Reshaping a nanobody against the antirestriction protein ArdR

The surface this nanobody covered on ArdR, an antirestriction protein from Marinobacter, was made of a strand, short helical stretches and neighboring loops. It mixed tryptophans, cysteines and a tyrosine with acidic side chains and exposed backbone. Nothing was tested at the bench, so all structures and binding outcomes here are computed predictions.

The target sequence, possibly one domain of the protein: MNDHTNCIRLAQAWRDDRPQLAGTGFVVVCNDQSCGWINMIRNPECWAPGCIAVGTNGDLWQAMGGNDYDGAARWERITHTTENDQ

The starting nanobody: QVQLQESGGGLVQAGGSLRLSCAASGRAANRLSVGWFRQAPGKEREFVTAIGVFDGSTNYADSVKGRFTISRDNAKNTAYLQMNSLKPEDTAVYYCAGQHNDDIDDELLYFYWGQGTQVTVSS

The predicted pose of the binder on its target:
Amino acid sequence: MNDHTNCIRLAQAWRDDRPQLAGTGFVVVCNDQSCGWINMIRNPECWAPGCIAVGTNGDLWQAMGGNDYDGAARWERITHTTENDQ
Amino acid sequence: QVQLQESGGGLVQAGGSLRLSCAASGRAANRLSVGWFRQAPGKEREFVTAIGVFDGSTNYADSVKGRFTISRDNAKNTAYLQMNSLKPEDTAVYYCAGQHNDDIDDELLYFYWGQGTQVTVSS
């Protein structure tokens, strides 16, 4: 089961406390906690595999590959069920 | 989770020096930009200095340039703030903070925060 609802909820809670950033960028959620904000999808190696970057319009990306020490190898967009993307 | 722990605060005479440490532990603790912030009584928390995760670039608030130096020991996941030529106006609670990006000046982008350590500079 995808747990995207929880990531979206956590990202929104973070944004609610920081109105200066509320309409932009991606909140990165790791292990069920907000752990960063990035202005654009980049630098996957900063994040552990499995982290979710949560955009403002349902735009979700997951850190994939790599390992916990080196960080993730890439970001992969999580597409809606009608859209498959690598 | 990254956890941050400050140490090294205390009481010092004006003109003296202190060295603060910020030890990081937990998942991804090896990939942090580290910043130091301070809050004096009755004032807003303000940026002091930070060191970036990717290239080790640094930035300093104008009020501390030439007196404070930030450094990092990557083997220990620990950042240091060397504070020299201390003045009474440096008295504050000093917080270390961490983030995974290199936009090092923006307090809003630091997600991990230590509990703070008191620095008191007497005249």

Residues are numbered sequentially along each chain, with no antibody numbering scheme. At the start, the binder's CDR1 loop made mostly polar contacts around the target's Asp68 and Tyr69, CDR2 touched Cys46, and CDR3 lay along the strand from Ser34 to Trp37. Each mutant was built from, and compared with, the best design up to that point, called the working design.

The first mutant combined Ala28Leu in CDR1 with Asn101Leu in CDR3, and the predicted binding verdict was favorable. Ala28 had made no steady contact, whereas Leu28 packed against the target's Trp47, Ala48, Tyr69 and Gly71 and formed a backbone hydrogen bond with Asp68. Position 101 traded a hydrogen bond to the target's Trp37 backbone for packing on Ile38, Cys46 and Trp47. The added nonpolar contact probably outweighed the lost hydrogen bonds, including those from the binder's Arg31 to the Asp68 and Tyr69 backbone, though neither leucine could be credited separately. Both were carried forward.

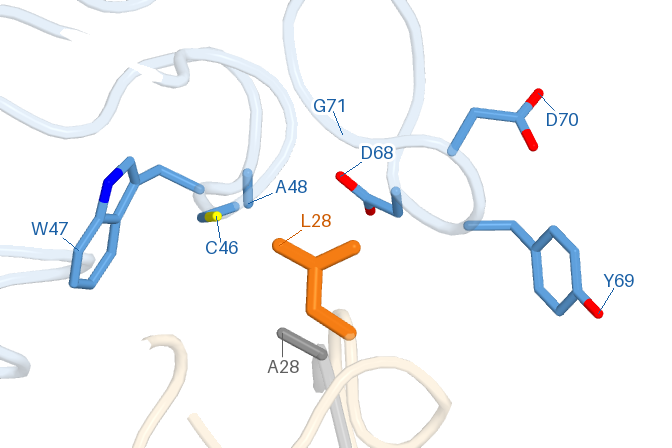
Ala28Leu beside the target's Trp47, Ala48, Tyr69 and Gly71, with the old side chain gray, the new one orange and target residues blue. The close-ups each come from a single predicted structure, whose polar contacts are dashed; the discussion ignores those that don't recur across predictions.

With Leu28Val in place, the binder roughly matched the working design in predicted binding. The shorter valine gave up the target's Tyr69 and picked up Cys46, keeping Trp47, Ala48, Gly71 and the backbone bond to Asp68. This spot seemed to accept either compact hydrocarbon side chain. Leucine stayed.

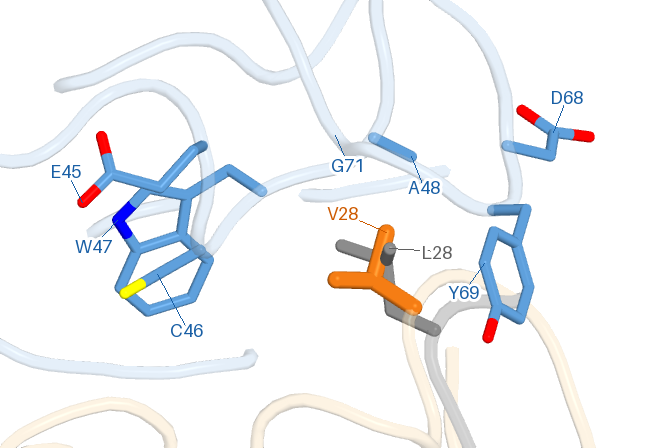
Leu28Val with the target's Cys46, Trp47, Ala48 and Tyr69.

The short version for Leu28Phe with Phe111Leu was much worse predicted binding. No reliable bound arrangement emerged. A ring may have crowded the space Leu28 filled, while leucine in CDR3 may have been too small to replace Phe111, which had covered the target's Trp14 and the strand from Ser34 to Trp37. Either could have been responsible.

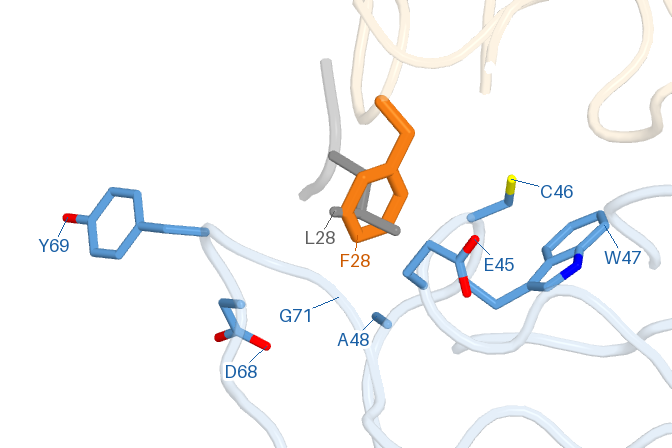
Leu28Phe with the target's Trp47, Ala48, Tyr69 and Gly71.

For Leu28Ala with Asn30Tyr, both in CDR1, the computed verdict was unfavorable. Tyr30 kept the asparagine's packing and backbone hydrogen bond at the target's Tyr69 and added a bond to the Asp68 backbone, and the binder's Asp103 gained a salt bridge to Arg42. Back as alanine, however, position 28 held no steady contact. The polar gains apparently could not make up for the missing leucine.

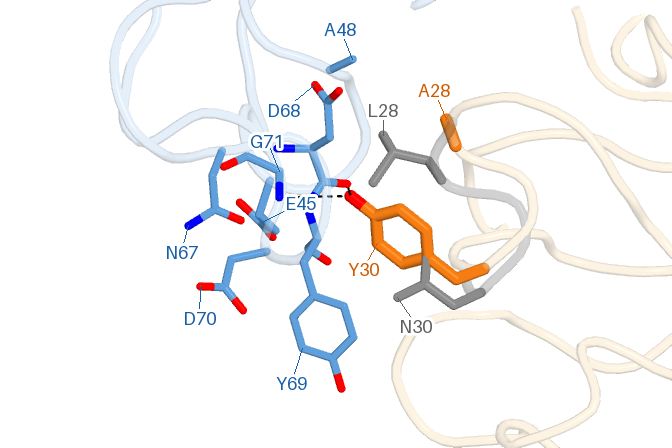
Leu28Ala and Asn30Tyr near the target's Ala48, Asp68 and Tyr69.

Carrying Asn30Pro and the CDR2 replacement Phe54Tyr, the binder was predicted to fall far short of the working design. Its position on the target became uncertain. Proline restricts the backbone and cannot donate a hydrogen bond, which may have upset the contact with the target's Tyr69, while tyrosine added a hydroxyl to the ring that had rested on Cys46. The two effects could not be separated.

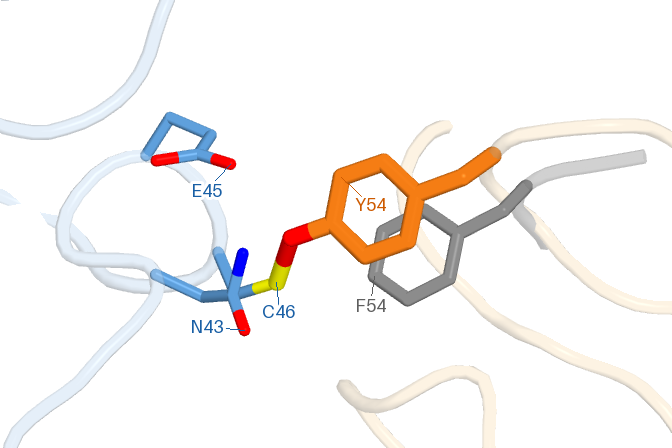
Phe54Tyr with the target's Asn43, Glu45 and Cys46.

Leu28Asp with Phe111Leu came down to much weaker predicted binding, with no dependable picture of the complex. Aspartate brought a negative charge to a largely nonpolar spot near the target's own Asp68, a plausible mismatch. The ring at binder position 111 was removed again too, so the charge could not take all the blame.

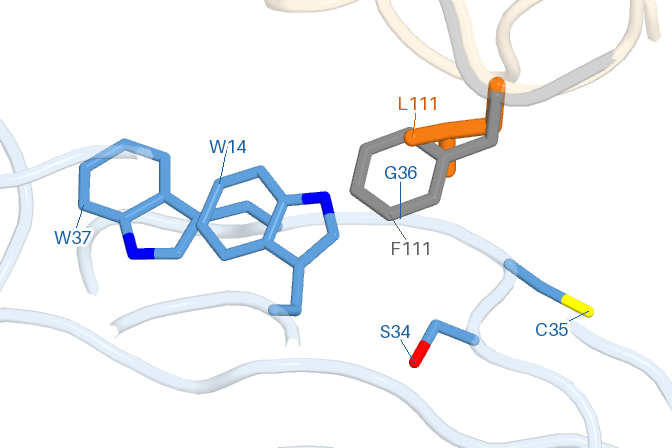
Phe111Leu laid onto the earlier design's pose, with the target's Trp14 and Ser34 through Trp37.

Looking at Arg27Ser in CDR1 with Tyr112Leu in CDR3, the modelled verdict was strongly unfavorable. Arg27 had formed a salt bridge with the target's Asp68, hydrogen bonded to Asn31 and touched Ala48, while Tyr112 had leaned on Cys35. The mutant had no convincing placement, and this pair alone could not show which loss mattered.

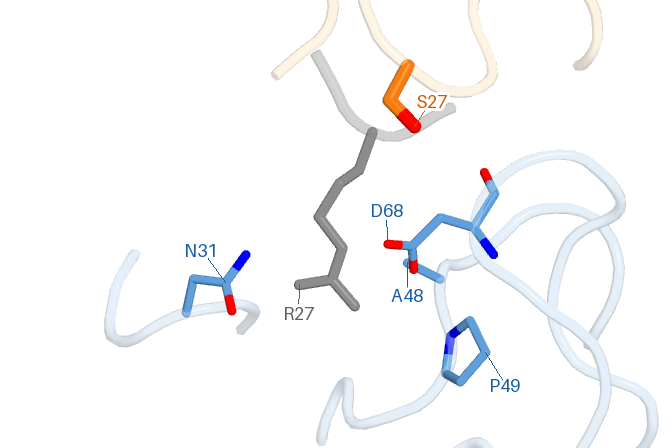
Arg27Ser with the target's Asn31, Ala48 and Asp68.

With only Leu101Phe, the binder badly underperformed the working design in the prediction. Leucine had fitted among the target's Ile38, Cys46 and Trp47, but the phenylalanine version found no settled way to bind. Both residues are hydrophobic, so the likelier problem was the size and rigid shape of the ring.

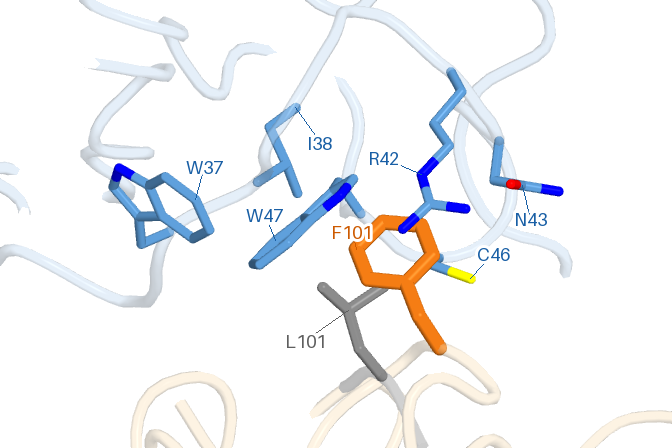
Leu101Phe among the target's Ile38, Cys46 and Trp47.

In short, Leu28Ile with Tyr112Leu was expected to bind much worse. The modelled complex was too uncertain for its contacts to be read. Isoleucine resembles the leucine and valine that had suited position 28, so suspicion fell more on losing the binder's Tyr112 ring from the target's Cys35, although isoleucine was never tried alone.

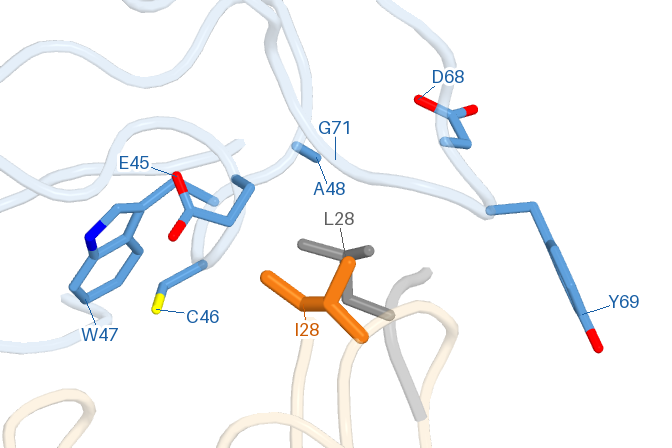
Leu28Ile with the target's Trp47, Ala48, Tyr69 and Gly71.

For Arg27Ser by itself, the predicted verdict was neutral. Serine only grazed the target's Ala48 and Asp68, giving up the salt bridge and the bond to Asn31, while the binder's Gln1 gained a contact with Gln33. An exposed salt bridge competes with water and can be worth little. This pointed to Tyr112Leu as the likelier culprit in the earlier pairing. The working design was unchanged.

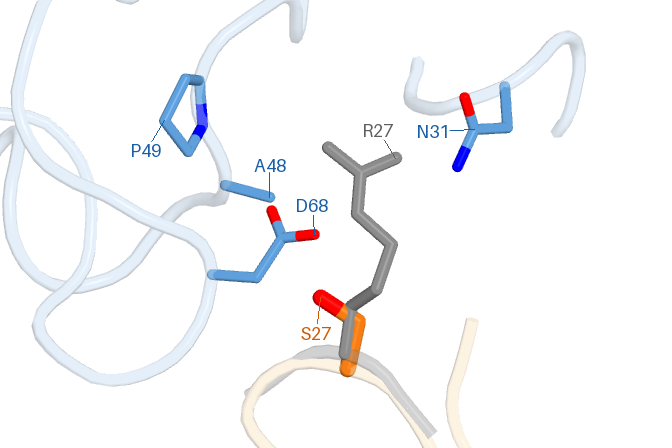
Arg27Ser beside the target's Asn31, Ala48, Pro49 and Asp68.

With Leu28Tyr and the CDR3 replacement Leu108Tyr, the binder was computed to trail the working design by a wide margin. Leu28 had sat against the target's Trp47 and its neighbors, and Leu108 against Arg18 and Gln20. With larger rings at both places no trustworthy complex was found, leaving open which was at fault.

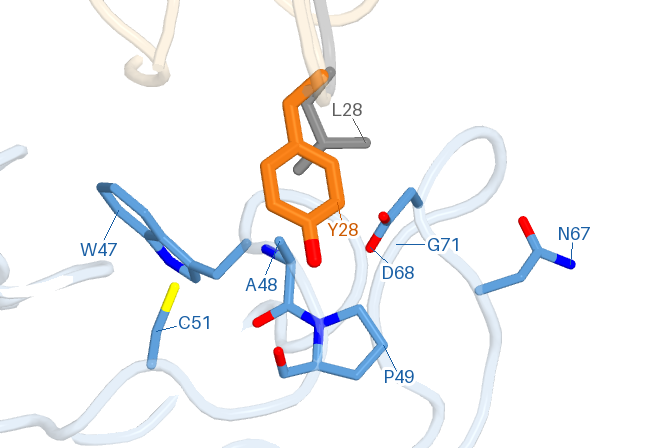
Leu28Tyr laid onto the earlier design's pose, with the target's Trp47, Ala48, Asp68 and Gly71.

The short version for Leu28Tyr alone was that it was predicted to bind far more weakly. Again the nanobody had no clear placement, so this replacement was enough to account for the previous result. The space between the target's Trp47 and its Asp68 to Gly71 loop appeared to have room for leucine but not for tyrosine.

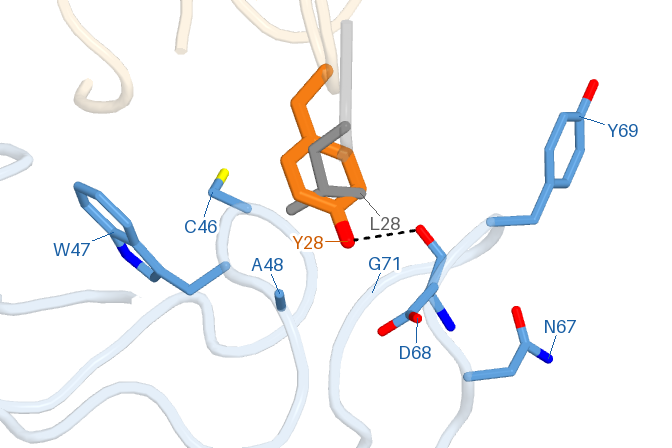
Leu28Tyr with the target's Trp47, Ala48, Tyr69 and Gly71.

Turning to Leu101Trp with Tyr112His, the predicted verdict was very unfavorable, and the binding geometry was unresolved. Tryptophan is larger still than the phenylalanine already tried beside the target's Ile38 and Trp47, so crowding was a reasonable guess. Histidine also offered a smaller, more polar ring to Cys35, with an unknown share in the result.

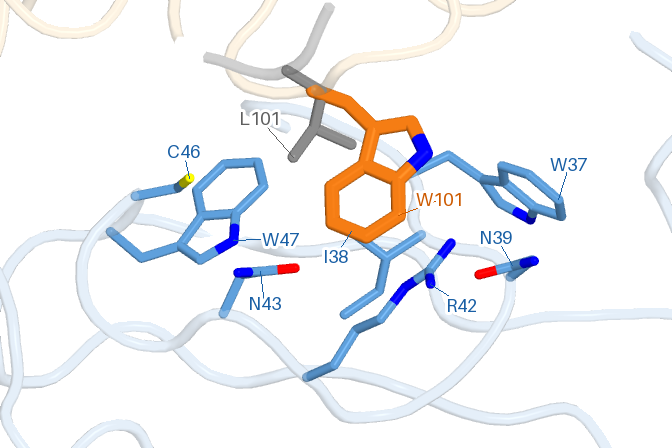
Leu101Trp with the target's Trp37, Ile38, Cys46 and Trp47.

With Arg27Gly and Leu101Phe together, the binder underperformed the working design in modelled binding. Glycine removed the side chain that had reached the target's Asp68, and the ring at binder position 101 was again the probable obstacle. The drop was smaller than for Leu101Phe alone, but without a credible bound structure the contacts could not say why.

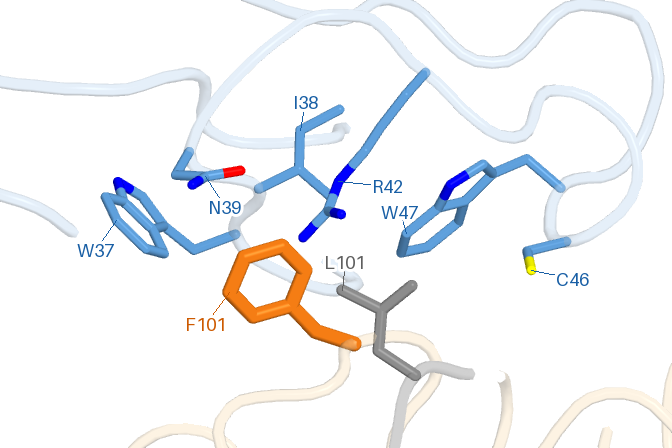
Leu101Phe near the target's Ile38, Arg42, Cys46 and Trp47.

Leu108Met amounted to no real change in expected binding. The flexible methionine kept the target's Arg18 and exchanged Gln20 for Leu21, while the binder's Asn30 lost its packing on Tyr69. One medium-sized nonpolar chain seemed to serve as well as another here, and leucine was retained.

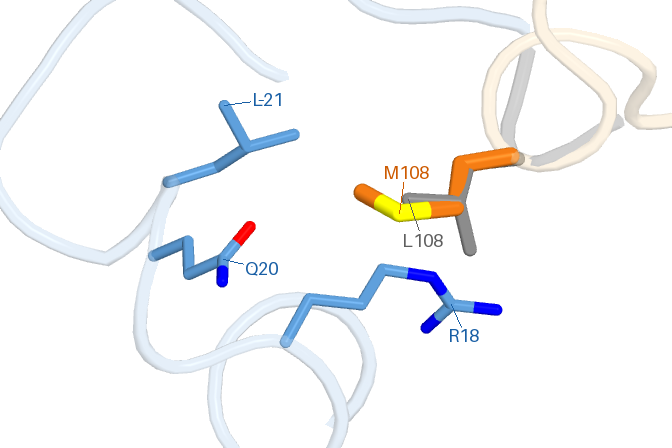
Leu108Met with the target's Arg18, Gln20 and Leu21.

On Phe54Leu with Phe111Lys, the computed verdict was heavily unfavorable, and no well-defined complex resulted. The pair removed the ring on the target's Cys46 and put a positive charge where Phe111 had spread over Trp14 and the strand. Lysine seemed a poor match for that surface, though its effect was not isolated.

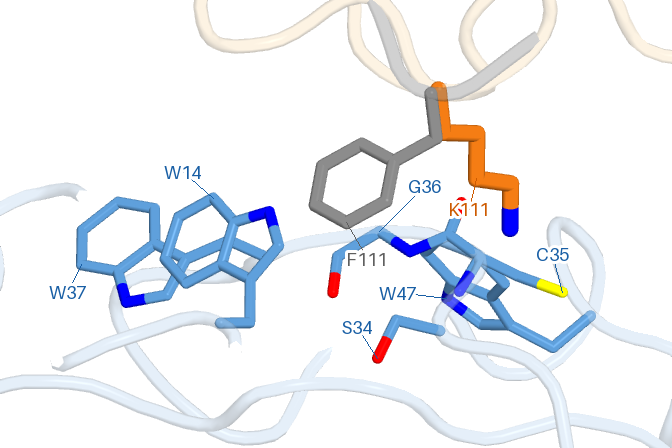
Phe111Lys laid onto the earlier design's pose, with the target's Trp14, Cys35, Gly36 and Trp37.

With Arg27Ile and the CDR2 replacement Asp55Ser, the binder was predicted to outperform the working design. Ile27 simply packed on the target's Asp68, without arginine's polar bonds, and position 55 made no steady contact before or after. The binder also lost Leu28's backbone bond to Asp68 and His100's contact with Cys46. The contacts did not explain the gain, and neither replacement could claim it alone. Both entered the working design.

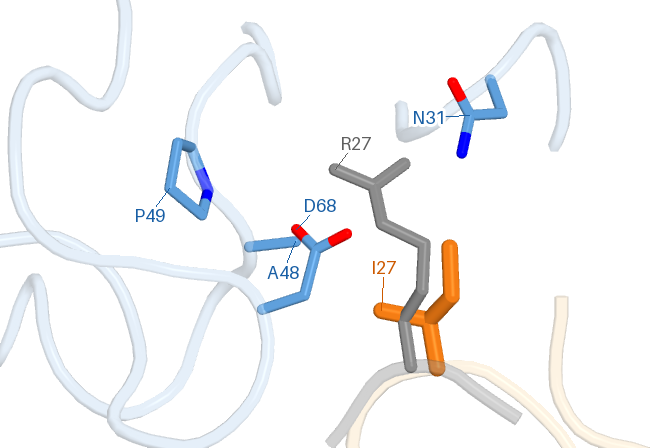
Arg27Ile with the target's Asn31, Ala48 and Asp68.

The short version for Leu108Phe was better predicted binding. Leucine had touched the target's Arg18, Gln20 and Leu21, whereas phenylalanine kept Leu21 and reached Trp14 and Trp37. The binder's His100 also regained Cys46. Trading polar neighbors for tryptophans probably gave the ring a better hydrophobic fit, and this single replacement was carried forward.

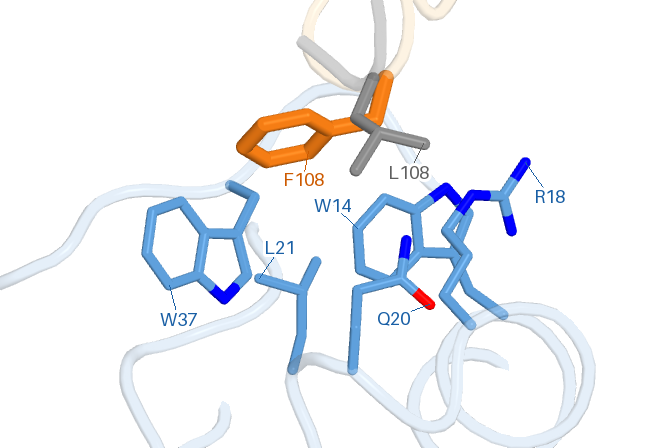
Leu108Phe with the target's Trp14, Arg18, Leu21 and Trp37.

Looking at Asn30His with Phe108Tyr, the predicted verdict was neutral. His30 reproduced the asparagine's contacts with the target's Tyr69, and Tyr108 packed on Trp14, Leu21 and Trp37 just as phenylalanine had. The binder's Arg31 gained a hydrogen bond to the Asp70 backbone, while His100 let go of Cys46. Both swaps appeared conservative, and neither was kept.

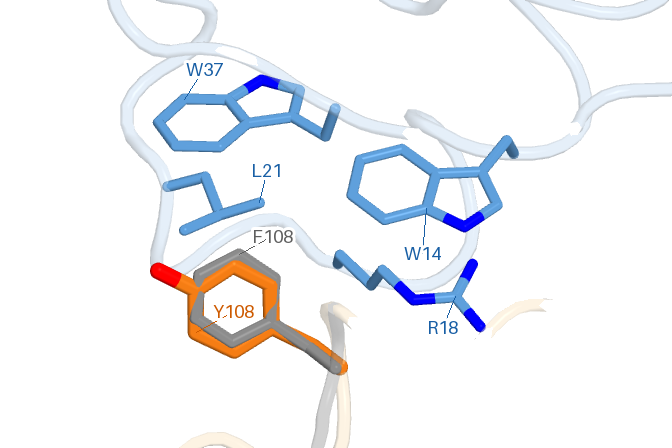
Phe108Tyr with the target's Trp14, Leu21 and Trp37.

The best design overall carried Arg27Ile, Ala28Leu, Asp55Ser, Asn101Leu and Leu108Phe. It was predicted to bind far better than the start, with moderate confidence in the modelled interface.

Its sequence: QVQLQESGGGLVQAGGSLRLSCAASGILANRLSVGWFRQAPGKEREFVTAIGVFSGSTNYADSVKGRFTISRDNAKNTAYLQMNSLKPEDTAVYYCAGQHLDDIDDEFLYFYWGQGTQVTVSS

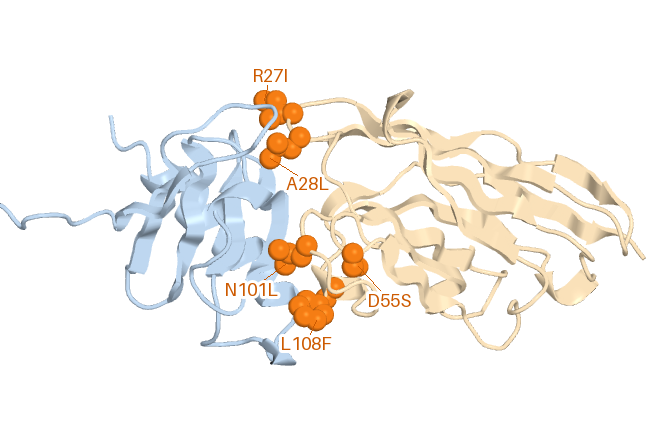
The whole final complex, with the target pale blue, the binder pale orange and side chains that differ from the start shown as orange spheres.

The predictions favored a binder that covered two hydrophobic patches with differently shaped side chains. Around the target's Trp47, they favored compact aliphatic residues: leucine or valine at binder position 28 and leucine at 101. Tyrosine at 28 and phenylalanine at 101 each sharply weakened predicted binding on their own, making large rings there the clearest thing to avoid. Alanine and aspartate at 28 also fared poorly, though only in pairs.

Around the target's Trp14, Leu21 and the strand leading to Trp37, the predictions favored aromatic rings. Phenylalanine improved on leucine at binder position 108, and tyrosine appeared acceptable there. Phe111 and Tyr112 looked worth preserving, as did Phe54 against the target's Cys46, since every mutant that changed them was predicted to be far worse, albeit always with a second replacement. The binder's His100 and Leu109 also packed on the target but were never varied.

At the polar edge, the predictions accepted asparagine or histidine at binder position 30 for bonding to the target's Tyr69 backbone, with some evidence against proline, and did not require the salt bridge from position 27. What they mainly favored against ArdR was nonpolar packing, sized to fit each patch.